The target is archaeal translation initiation factor 1A, a protein that helps start protein synthesis.

Target sequence: MSRKRRGGGGRRPRQGFNPDEPLRVRTPRRNDGEMFGIIIQMLGFDRVRVRCEDQNIRIGRIPGRMKKRVWMRVGDTVLITPWDFQTDEKCDVVYRYRGNEIDWLEKKGILKVF

Starting antibody Fv: VH: QVQLQESGPGLVKPSETLSLTCTVSGFSVTEYQLHWVRQAPGKGLEWLGVINYNDDTLYNTPFTSRLTISVDTSKNQFSLKLSSVTAADTAVYYCARQRHNVLDHWGQGTLVTVSS VL: EIVLTQSPDFQSVTPKEKVTITCRASQSINIFLHWYQQKPDQSPKLLIKHVTTLESGIPSRFSGSGSGTDFTLTINSLEAEDAATYYCQQDLSSLRTFGQGTKLEIK

Here is the predicted structure of the unmutated complex.
Amino acid sequence: MSRKRRGGGGRRPRQGFNPDEPLRVRTPRRNDGEMFGIIIQMLGFDRVRVRCEDQNIRIGRIPGRMKKRVWMRVGDTVLITPWDFQTDEKCDVVYRYRGNEIDWLEKKGILKVF
Amino acid sequence: QVQLQESGPGLVKPSETLSLTCTVSGFSVTEYQLHWVRQAPGKGLEWLGVINYNDDTLYNTPFTSRLTISVDTSKNQFSLKLSSVTAADTAVYYCARQRHNVLDHWGQGTLVTVSS
Amino acid sequence: EIVLTQSPDFQSVTPKEKVTITCRASQSINIFLHWYQQKPDQSPKLLIKHVTTLESGIPSRFSGSGSGTDFTLTINSLEAEDAATYYCQQDLSSLRTFGQGTKLEIK
């Protein structure tokens, strides 16, 4: 269910803009079933409703390692992994993108239309 | 500096294919998702579809069988083809850029009239 | 299909007045509501994103409010240049839709 993160920590507590360092942006691991989504509702109890790039609306679980470190809001773009069971209905939230990361994803053509 | 400009024939015969091009400057077609929106004379705005440069597309439901949006990165352009047109397809056609999920820059629009 | 219904369709307004325009969604769209201005013979221009956030360069006399299904665009002190048609638009759904428009004309 939960997947190992690759490519670094875009959600690290002290990560900020550094003009002298290249921006590193987490991209979907498509072989692991990762895809983009937009949070459309906060549900409480570490859950969110997510409209995902495959057009499914899923209930997303916020894993414990993220809930103290990451503030999520309606409108945020996230990375999700569907569950192996109830695959069209449930997912884990694996990453929350910041605005400069969304800009990067758009400029590289990586952000899917949805 | 950021500009989008629609071009194409202003008159199209019924049953033929409407074909438009949006030429983009001040940014690359590879950097943003790109939309087509139309407006029939005296009417409101109607969203047609969106593309990114990897040919990932999404079309409004009534148009899925007739609409094709495509990108030409070498010319910094994206285009619209709408097949089997009728008088109901007479409209001003706009191209627009998406940034942060909103359409922040629009072309000036081009009128296409479908008439015999 | 998410339908957006604006009110009024048309309003004749006097400069310096406060003007409000409403947009009602057929289902909850949370904050996924944006406003565009279209002046006569011009293309649409983004005014407000996500209900309340003014786009860069938009005068502070414009404001937005609401959530869920009921939204309002307010022009606090109307200027003559604000004569235009105003559209709300939603993107809660991947299938974007616009309201039918509200036309403001100067008396």
């Amino acid at each position: 269910m939960s997947r190992k993160r690759r490519g670094g920590g875009g959600r690290r507590p002290r990560q900020g803009f550094n003009p002298d360092e290249p921006l590193r942006v987490r991209t979907p691991r498509r072989n692991d079933g990762e895809m983009f989504g937009i949070i459309i509702q906060m549900l409480g109890f570490d859950r969110v409703r997510v409209r995902c790039e495959d057009q499914n609306i899923r209930i997303g679980r916020i894993p414990g390692r993220m809930k103290k470190r990451v503030w999520m809001r309606v409108g945020d773009t996230v990375l999700i992994t569907p569950w192996d069971f109830q695959t069209d209905e449930k997912c884990d939230v694996v990453y929350r993108y910041r605005g400069n990361e969304i800009d990067w994803l758009e400029k590289k053509g990586i952000l899917k239309v949805f | 500096q950021v500009q989008l400009q629609e071009s194409g024939p202003g008159l199209v015969k019924p049953s033929e294919t409407l074909s438009l091009t949006c030429t983009v400057s001040g940014f690359s077609v590879t950097e943003y998702q790109l939309h087509w929106v139309r407006q029939a004379p005296g009417k409101g705005l109607e969203w047609l579809g969106v593309i990114n440069y990897n040919d990932d597309t999404l079309y409004n439901t009534p148009f899925t069988s007739r609409l094709t949006i495509s990108v030409d990165t070498s010319k910094n352009q994206f285009s619209l083809k709408l097949s089997s047109v009728t008088a109901a397809d007479t409209a001003v056609y706009y191209c627009a850029r998406q940034r942060h999920n909103v359409l922040d820059h629009w072309g000036q629009g081009t009128l296409v009239t479908v008439s015999s | 299909e998410i339908v957006l219904t604006q009110s009024p369709d048309f309003q004749s307004v006097t400069p310096k007045e406060k003007v409000t325009i409403t947009c009602r969604a057929s289902q909850s769209i949370n904050i996924f509501l944006h406003w565009y201005q279209q002046k006569p013979d011009q293309s649409p221009k983004l005014l407000i994103k996500h209900v309340t956030t003014l786009e860069s360069g938009i005068p502070s006399r414009f404001s937005g409010s609401g959530s869920g299904t009921d939204f309002t665009l307010t022009i606090n002190s109307l200027e003559a240049e604000d004569a235009a048609t105003y559209y709300c638009q939603q993107d809660l759904s991947s299938l974007r839709t616009f309201g039918q428009g509200t036309k403001l004309e100067i008396k």

The site on the target spans a strand surface bearing I38, I40, R51 and Q55, the nearby loop residue V74, a helix carrying D103, E106 and K107, and the tail from G109 to F114. Numbering is sequential along each chain, with no antibody scheme applied. All structures and binding effects here are computed, not measured. Each variant is made from, and compared with, the best design so far, called the incumbent.

## Variant 1

Q: Heavy-chain Q33, in CDR-H1, hydrogen-bonds to the backbone of target L111 and K112 and rests against V113. Would Q33→I leave binding unaffected?

A: No, predicted binding drops sharply, and no reliable pose emerges. Isoleucine's side chain cannot make those hydrogen bonds, which probably explains the loss.

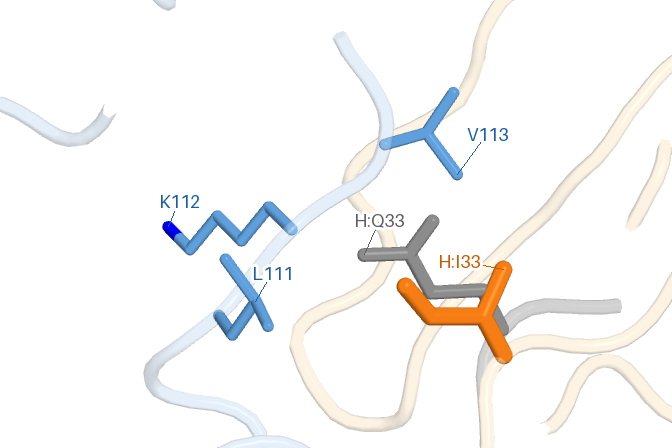
Heavy-chain Q33→I, with the old side chain gray, the new one orange, and target L111, K112 and V113 blue. These views use one predicted model apiece and draw its polar contacts as dashes; only those that persist from model to model count as bonds in the text.

## Variant 2

Q: Heavy-chain E31, in CDR-H1, lies against target K107, and their backbones share a hydrogen bond. Does E31→L make a better or a worse binder?

A: A far worse one, by prediction, with uncertain placement. Leucine could keep the backbone bond, so the likelier problem is losing an acid beside a lysine.

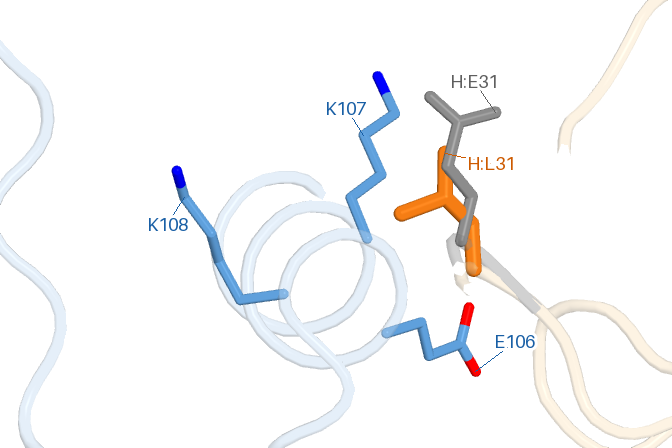
Heavy-chain E31→L beside target E106, K107 and K108.

## Variant 3

Q: Heavy-chain Q33 holds the backbone of the target's tail. Does the Q33→V variant bind less well than the incumbent?

A: Yes, much less well in the model, which cannot place it confidently. Valine is short and nonpolar, and presumably leaves that backbone without a partner.

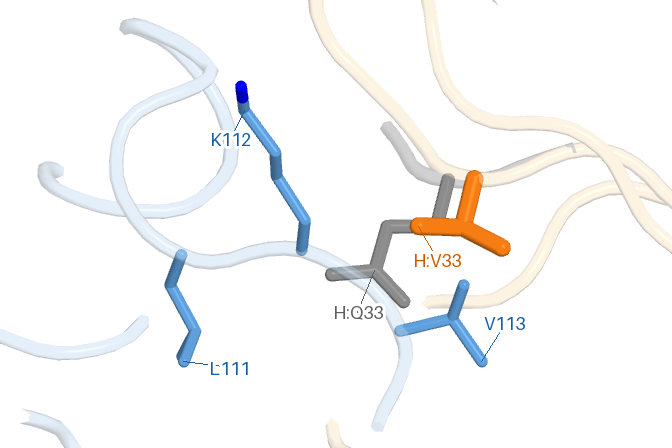
Heavy-chain Q33→V beside target L111, K112 and V113.

## Variant 4

Q: Is binding impaired by heavy-chain Q33→R, which replaces the amide bonded to target L111 and K112?

A: Yes, it is predicted to be severely impaired, with no dependable pose. Arginine donates hydrogen bonds, but it is longer, charged and not an acceptor, so it may be unable to reproduce glutamine's fit.

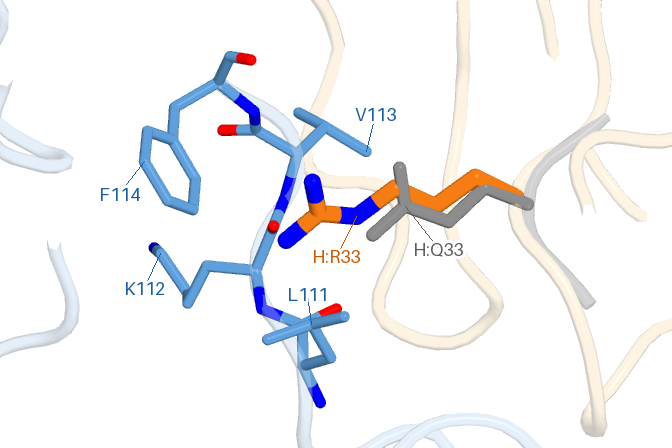
Heavy-chain Q33→R, laid onto the earlier design's pose, with target L111, K112, V113 and F114.

## Variant 5

Q: Light-chain L92, in CDR-L3, touches target I40, and its backbone hydrogen-bonds to target R51. Is the binder improved by L92→I?

A: It appears so: predicted binding improves, and this variant becomes the incumbent. Isoleucine keeps the same contacts, so they do not explain the gain. Branching nearer the backbone may steady the loop.

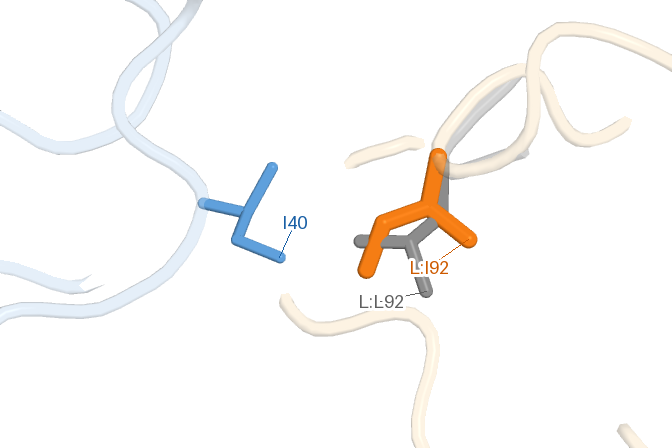
Light-chain L92→I beside target I40.

## Variant 6

Q: Light-chain F32, in CDR-L1, sits against target I38, I40, V74 and G75. If we introduce F32→Y, should we expect improvement?

A: No, expect a steep decline, with no convincing bound arrangement. The added hydroxyl probably crowds this nonpolar patch or is buried without a partner.

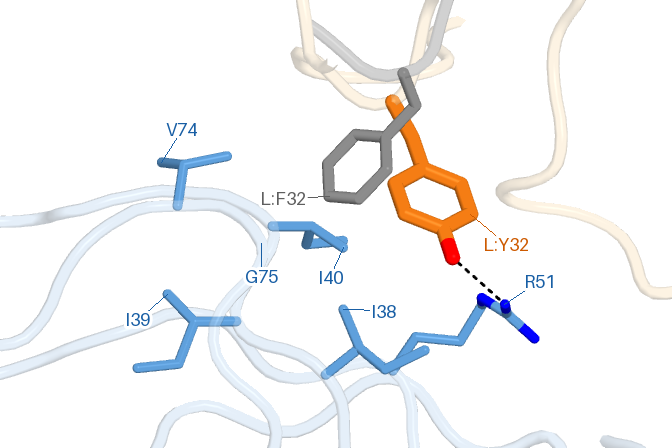
Light-chain F32→Y among target I38, I39, I40, R51, V74 and G75.

## Variant 7

Q: Heavy-chain Q33 touches target V113 while bonding to the neighbouring backbone. Is it true that Q33→F would leave binding unaffected?

A: No, computed binding falls heavily, and the pose is uncertain. A bulky ring seems no substitute for the amide's hydrogen bonds.

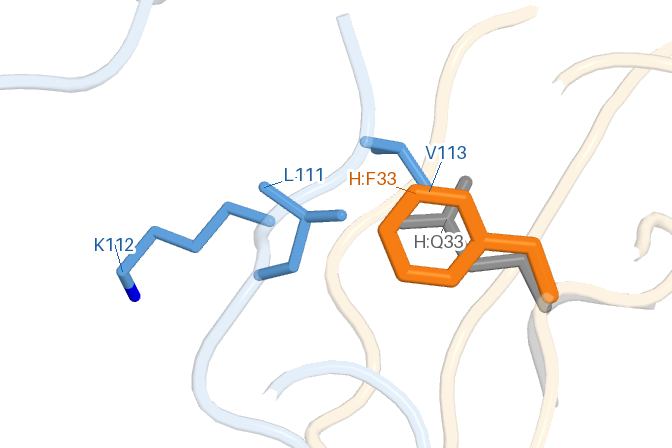
Heavy-chain Q33→F beside target L111, K112 and V113.

## Variant 8

Q: Heavy-chain D56, in CDR-H2, lies against target K112 and V113, forming a salt bridge with the first and a hydrogen bond to the backbone of the second. Does D56→Q give a better or a worse binder?

A: A much worse one in the prediction, with no trustworthy pose. Glutamine may give up aspartate's interactions without gaining others, though this does not establish that the charge is required.

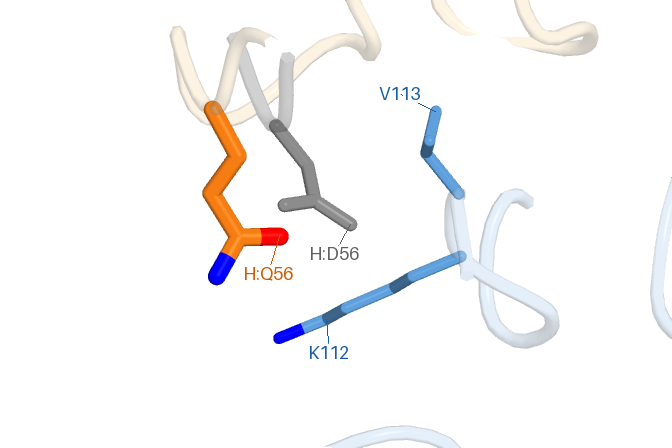
Heavy-chain D56→Q beside target K112 and V113.

## Variant 9

Q: Heavy-chain N54, in CDR-H2, hydrogen-bonds to the backbone of target G109. Does the N54→R variant bind less well than the incumbent?

A: No, it is predicted to bind better, and the substitution is carried forward. Arginine bonds to the backbone of target K108 and leans on G109, while light-chain S94 loses its packing against target F114. The positive side chain may suit the exposed carbonyls at the helix's end.

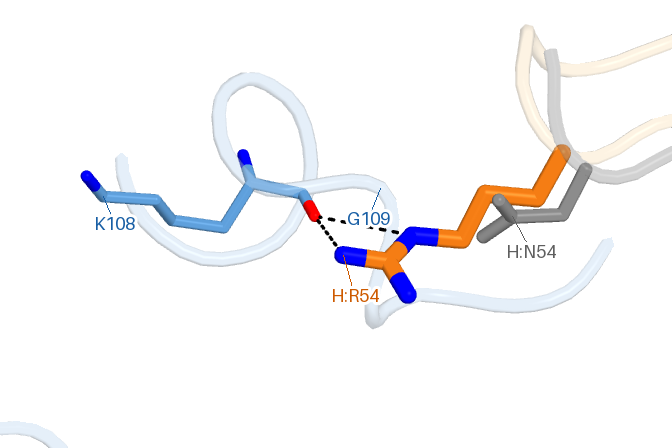
Heavy-chain N54→R beside target K108 and G109.

## Variant 10

Q: Heavy-chain R99, in CDR-H3, only grazes target D103 and E106. Is binding impaired by R99→H?

A: No, modelled binding is roughly preserved, and the incumbent stays. Histidine gains a hydrogen bond to target D103, which may do little more than replace one to water.

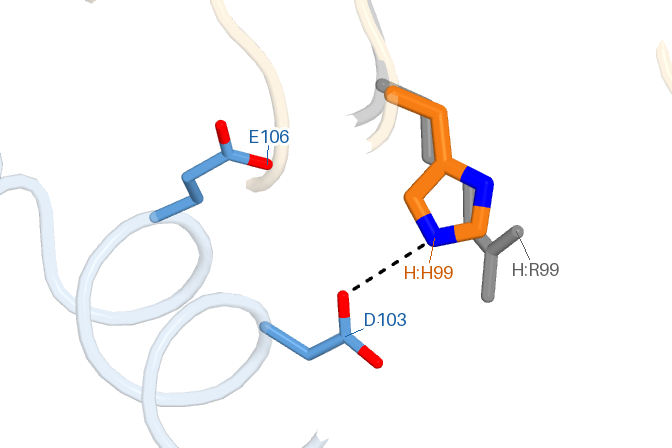
Heavy-chain R99→H beside target D103 and E106.

## Variant 11

Q: Light-chain L33, in CDR-L1, has no consistent contact with the target. Is the binder improved by L33→F?

A: It appears not; predicted binding hardly changes, and leucine stays. Phenylalanine does not engage the target either, which probably explains the result.

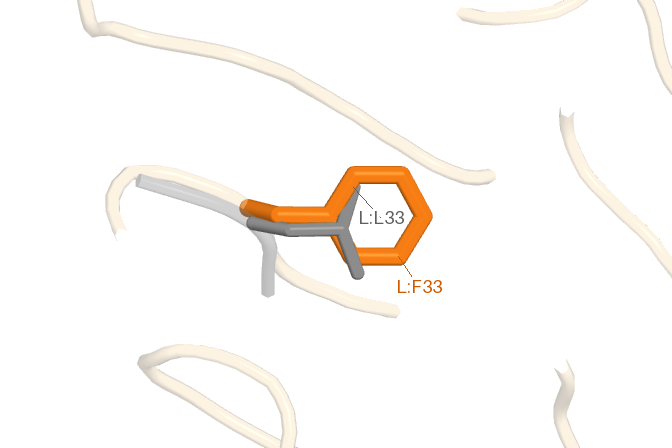
Light-chain L33→F, with no target residue close enough to draw.

## Variant 12

Q: Heavy-chain R99 brushes target D103 and E106. Should we expect improvement from R99→K?

A: No, expect no meaningful change, so the incumbent remains. Lysine makes no lasting target contact, although light-chain S94 again touches target F114. The position seems to contribute little.

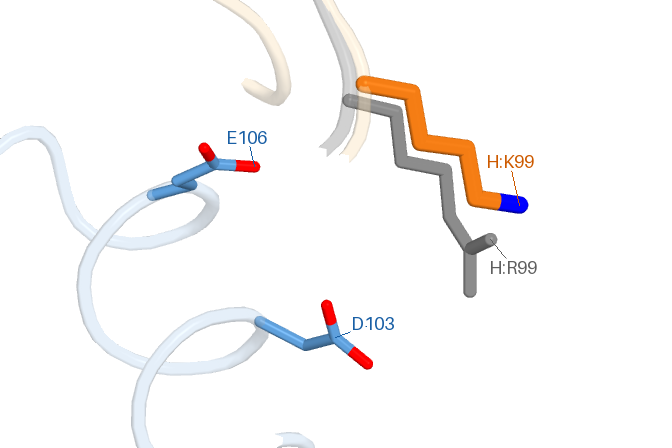
Heavy-chain R99→K with target D103 and E106.

## Variant 13

Q: Heavy-chain Q33 still bonds to the backbone of target L111 and K112 and touches V113. Would Q33→L leave binding unaffected?

A: No, predicted binding drops greatly. Leucine keeps the contact with target V113, and heavy-chain E31 gains a salt bridge to target K107, but the bonds to the tail are gone. This suggests that packing alone cannot replace them.

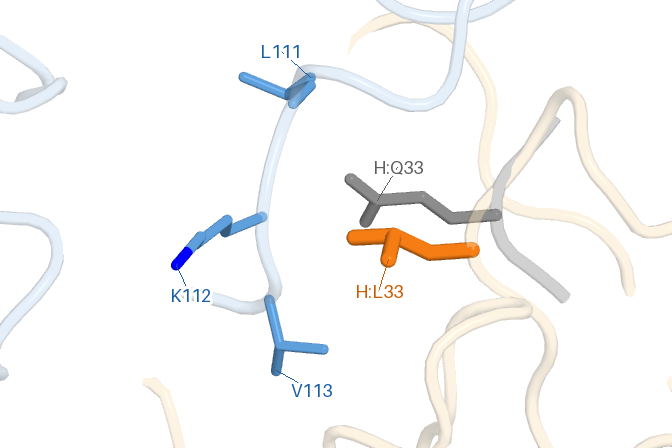
Heavy-chain Q33→L beside target L111, K112 and V113.

## Variant 14

Q: Heavy-chain Q98, in CDR-H3, just reaches target E106. Does Q98→N make a better or a worse binder?

A: Neither; computed binding stays comparable, and glutamine is retained. The shorter amide is similarly marginal to target E106, so little is likely gained or lost.

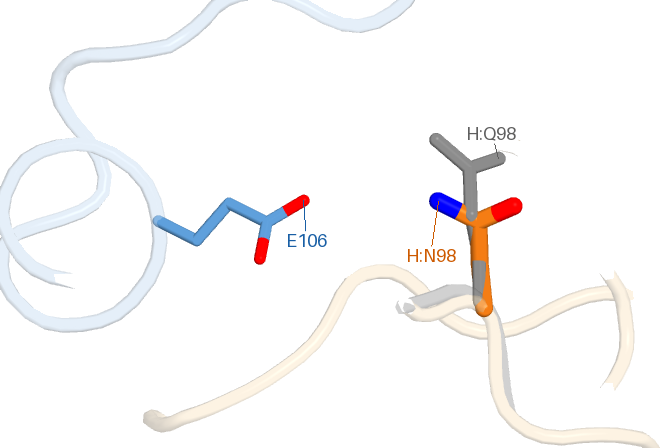
Heavy-chain Q98→N beside target E106.

## Variant 15

Q: In the incumbent, heavy-chain D56 touches target K112 and V113 and bonds to the latter's backbone, without its earlier salt bridge. Does the D56→R variant bind less well?

A: No, it is predicted to bind better and becomes the incumbent. Arginine hydrogen-bonds to the backbone of target E53 and lies against F114. Heavy-chain Q33, V50 and N52 stop packing against target V113, and Q33 now bonds to its backbone. Heavy-chain E31 gains a salt bridge to target K107, and heavy-chain Y32 meets target E106. Arginine's reach probably supplies new partners that glutamine could not, although the two are tried in different incumbents.

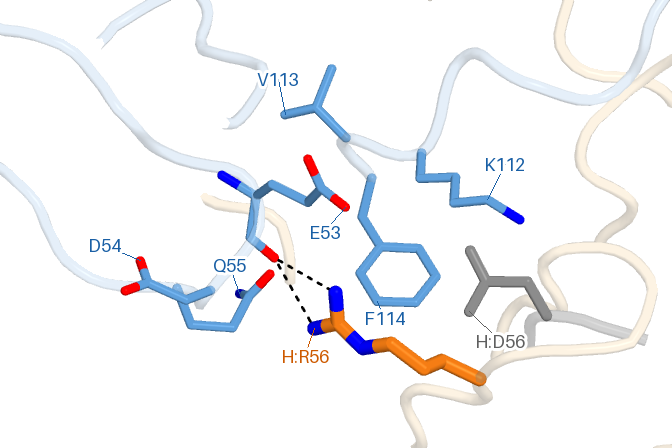
Heavy-chain D56→R among target E53, D54, Q55, K112, V113 and F114.

## Variant 16

Q: Heavy-chain Y32, in CDR-H1, now rests on target E106. Is binding impaired by Y32→K?

A: Yes, predicted binding suffers badly, and the model settles on no reliable pose. Although lysine might pair with glutamate, the ring probably offers packing or loop support that charge cannot replace.

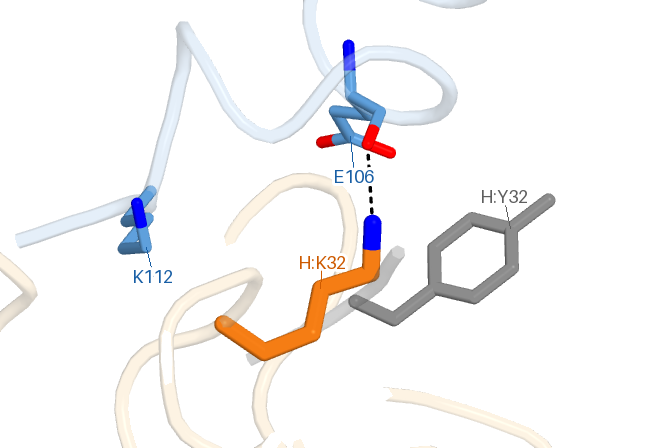
Heavy-chain Y32→K with target E106 and K112.

## The resulting design

The best design overall carries light-chain L92→I + heavy-chain N54→R + heavy-chain D56→R. It is predicted to bind far better than the starting design, with a confidently modelled interface.

Final sequence: VH: QVQLQESGPGLVKPSETLSLTCTVSGFSVTEYQLHWVRQAPGKGLEWLGVINYRDRTLYNTPFTSRLTISVDTSKNQFSLKLSSVTAADTAVYYCARQRHNVLDHWGQGTLVTVSS VL: EIVLTQSPDFQSVTPKEKVTITCRASQSINIFLHWYQQKPDQSPKLLIKHVTTLESGIPSRFSGSGSGTDFTLTINSLEAEDAATYYCQQDISSLRTFGQGTKLEIK

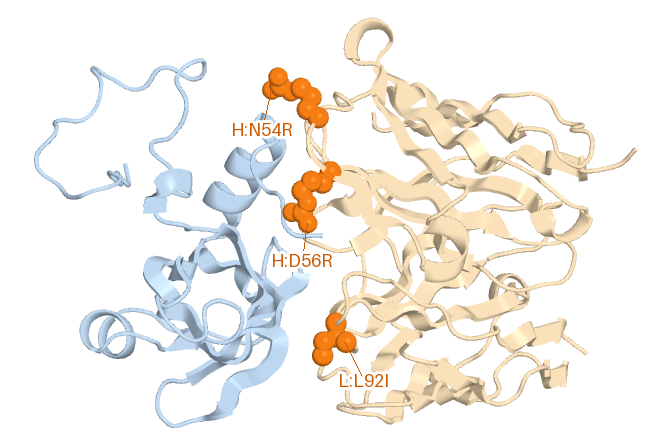
The whole final complex, with the target pale blue, the binder pale orange, and side chains that differ from the start as orange spheres.

## What this target wants

On the target's strand surface, the predictions favor nonpolar packing: phenylalanine at light-chain 32 against target I38, I40, V74 and G75, and isoleucine at light-chain 92 against target I40. Along the helix, they favor glutamate at heavy-chain 31 beside target K107 and tyrosine at heavy-chain 32 against target E106.

Around the tail, they favor side chains that hydrogen-bond to the target's backbone. Heavy-chain Q33 holds the tail itself, while heavy-chain R56 reaches target E53 and lies against F114. Arginine is also preferred at heavy-chain 54, although its contacts are not evident in the final model.

The substitutions tried at heavy-chain 98 and 99 and light-chain 33 make little predicted difference. The predictions argue against a hydroxyl on light-chain F32, leucine at heavy-chain 31, lysine at heavy-chain 32, glutamine at heavy-chain 56, and replacing heavy-chain Q33 with arginine or a nonpolar residue.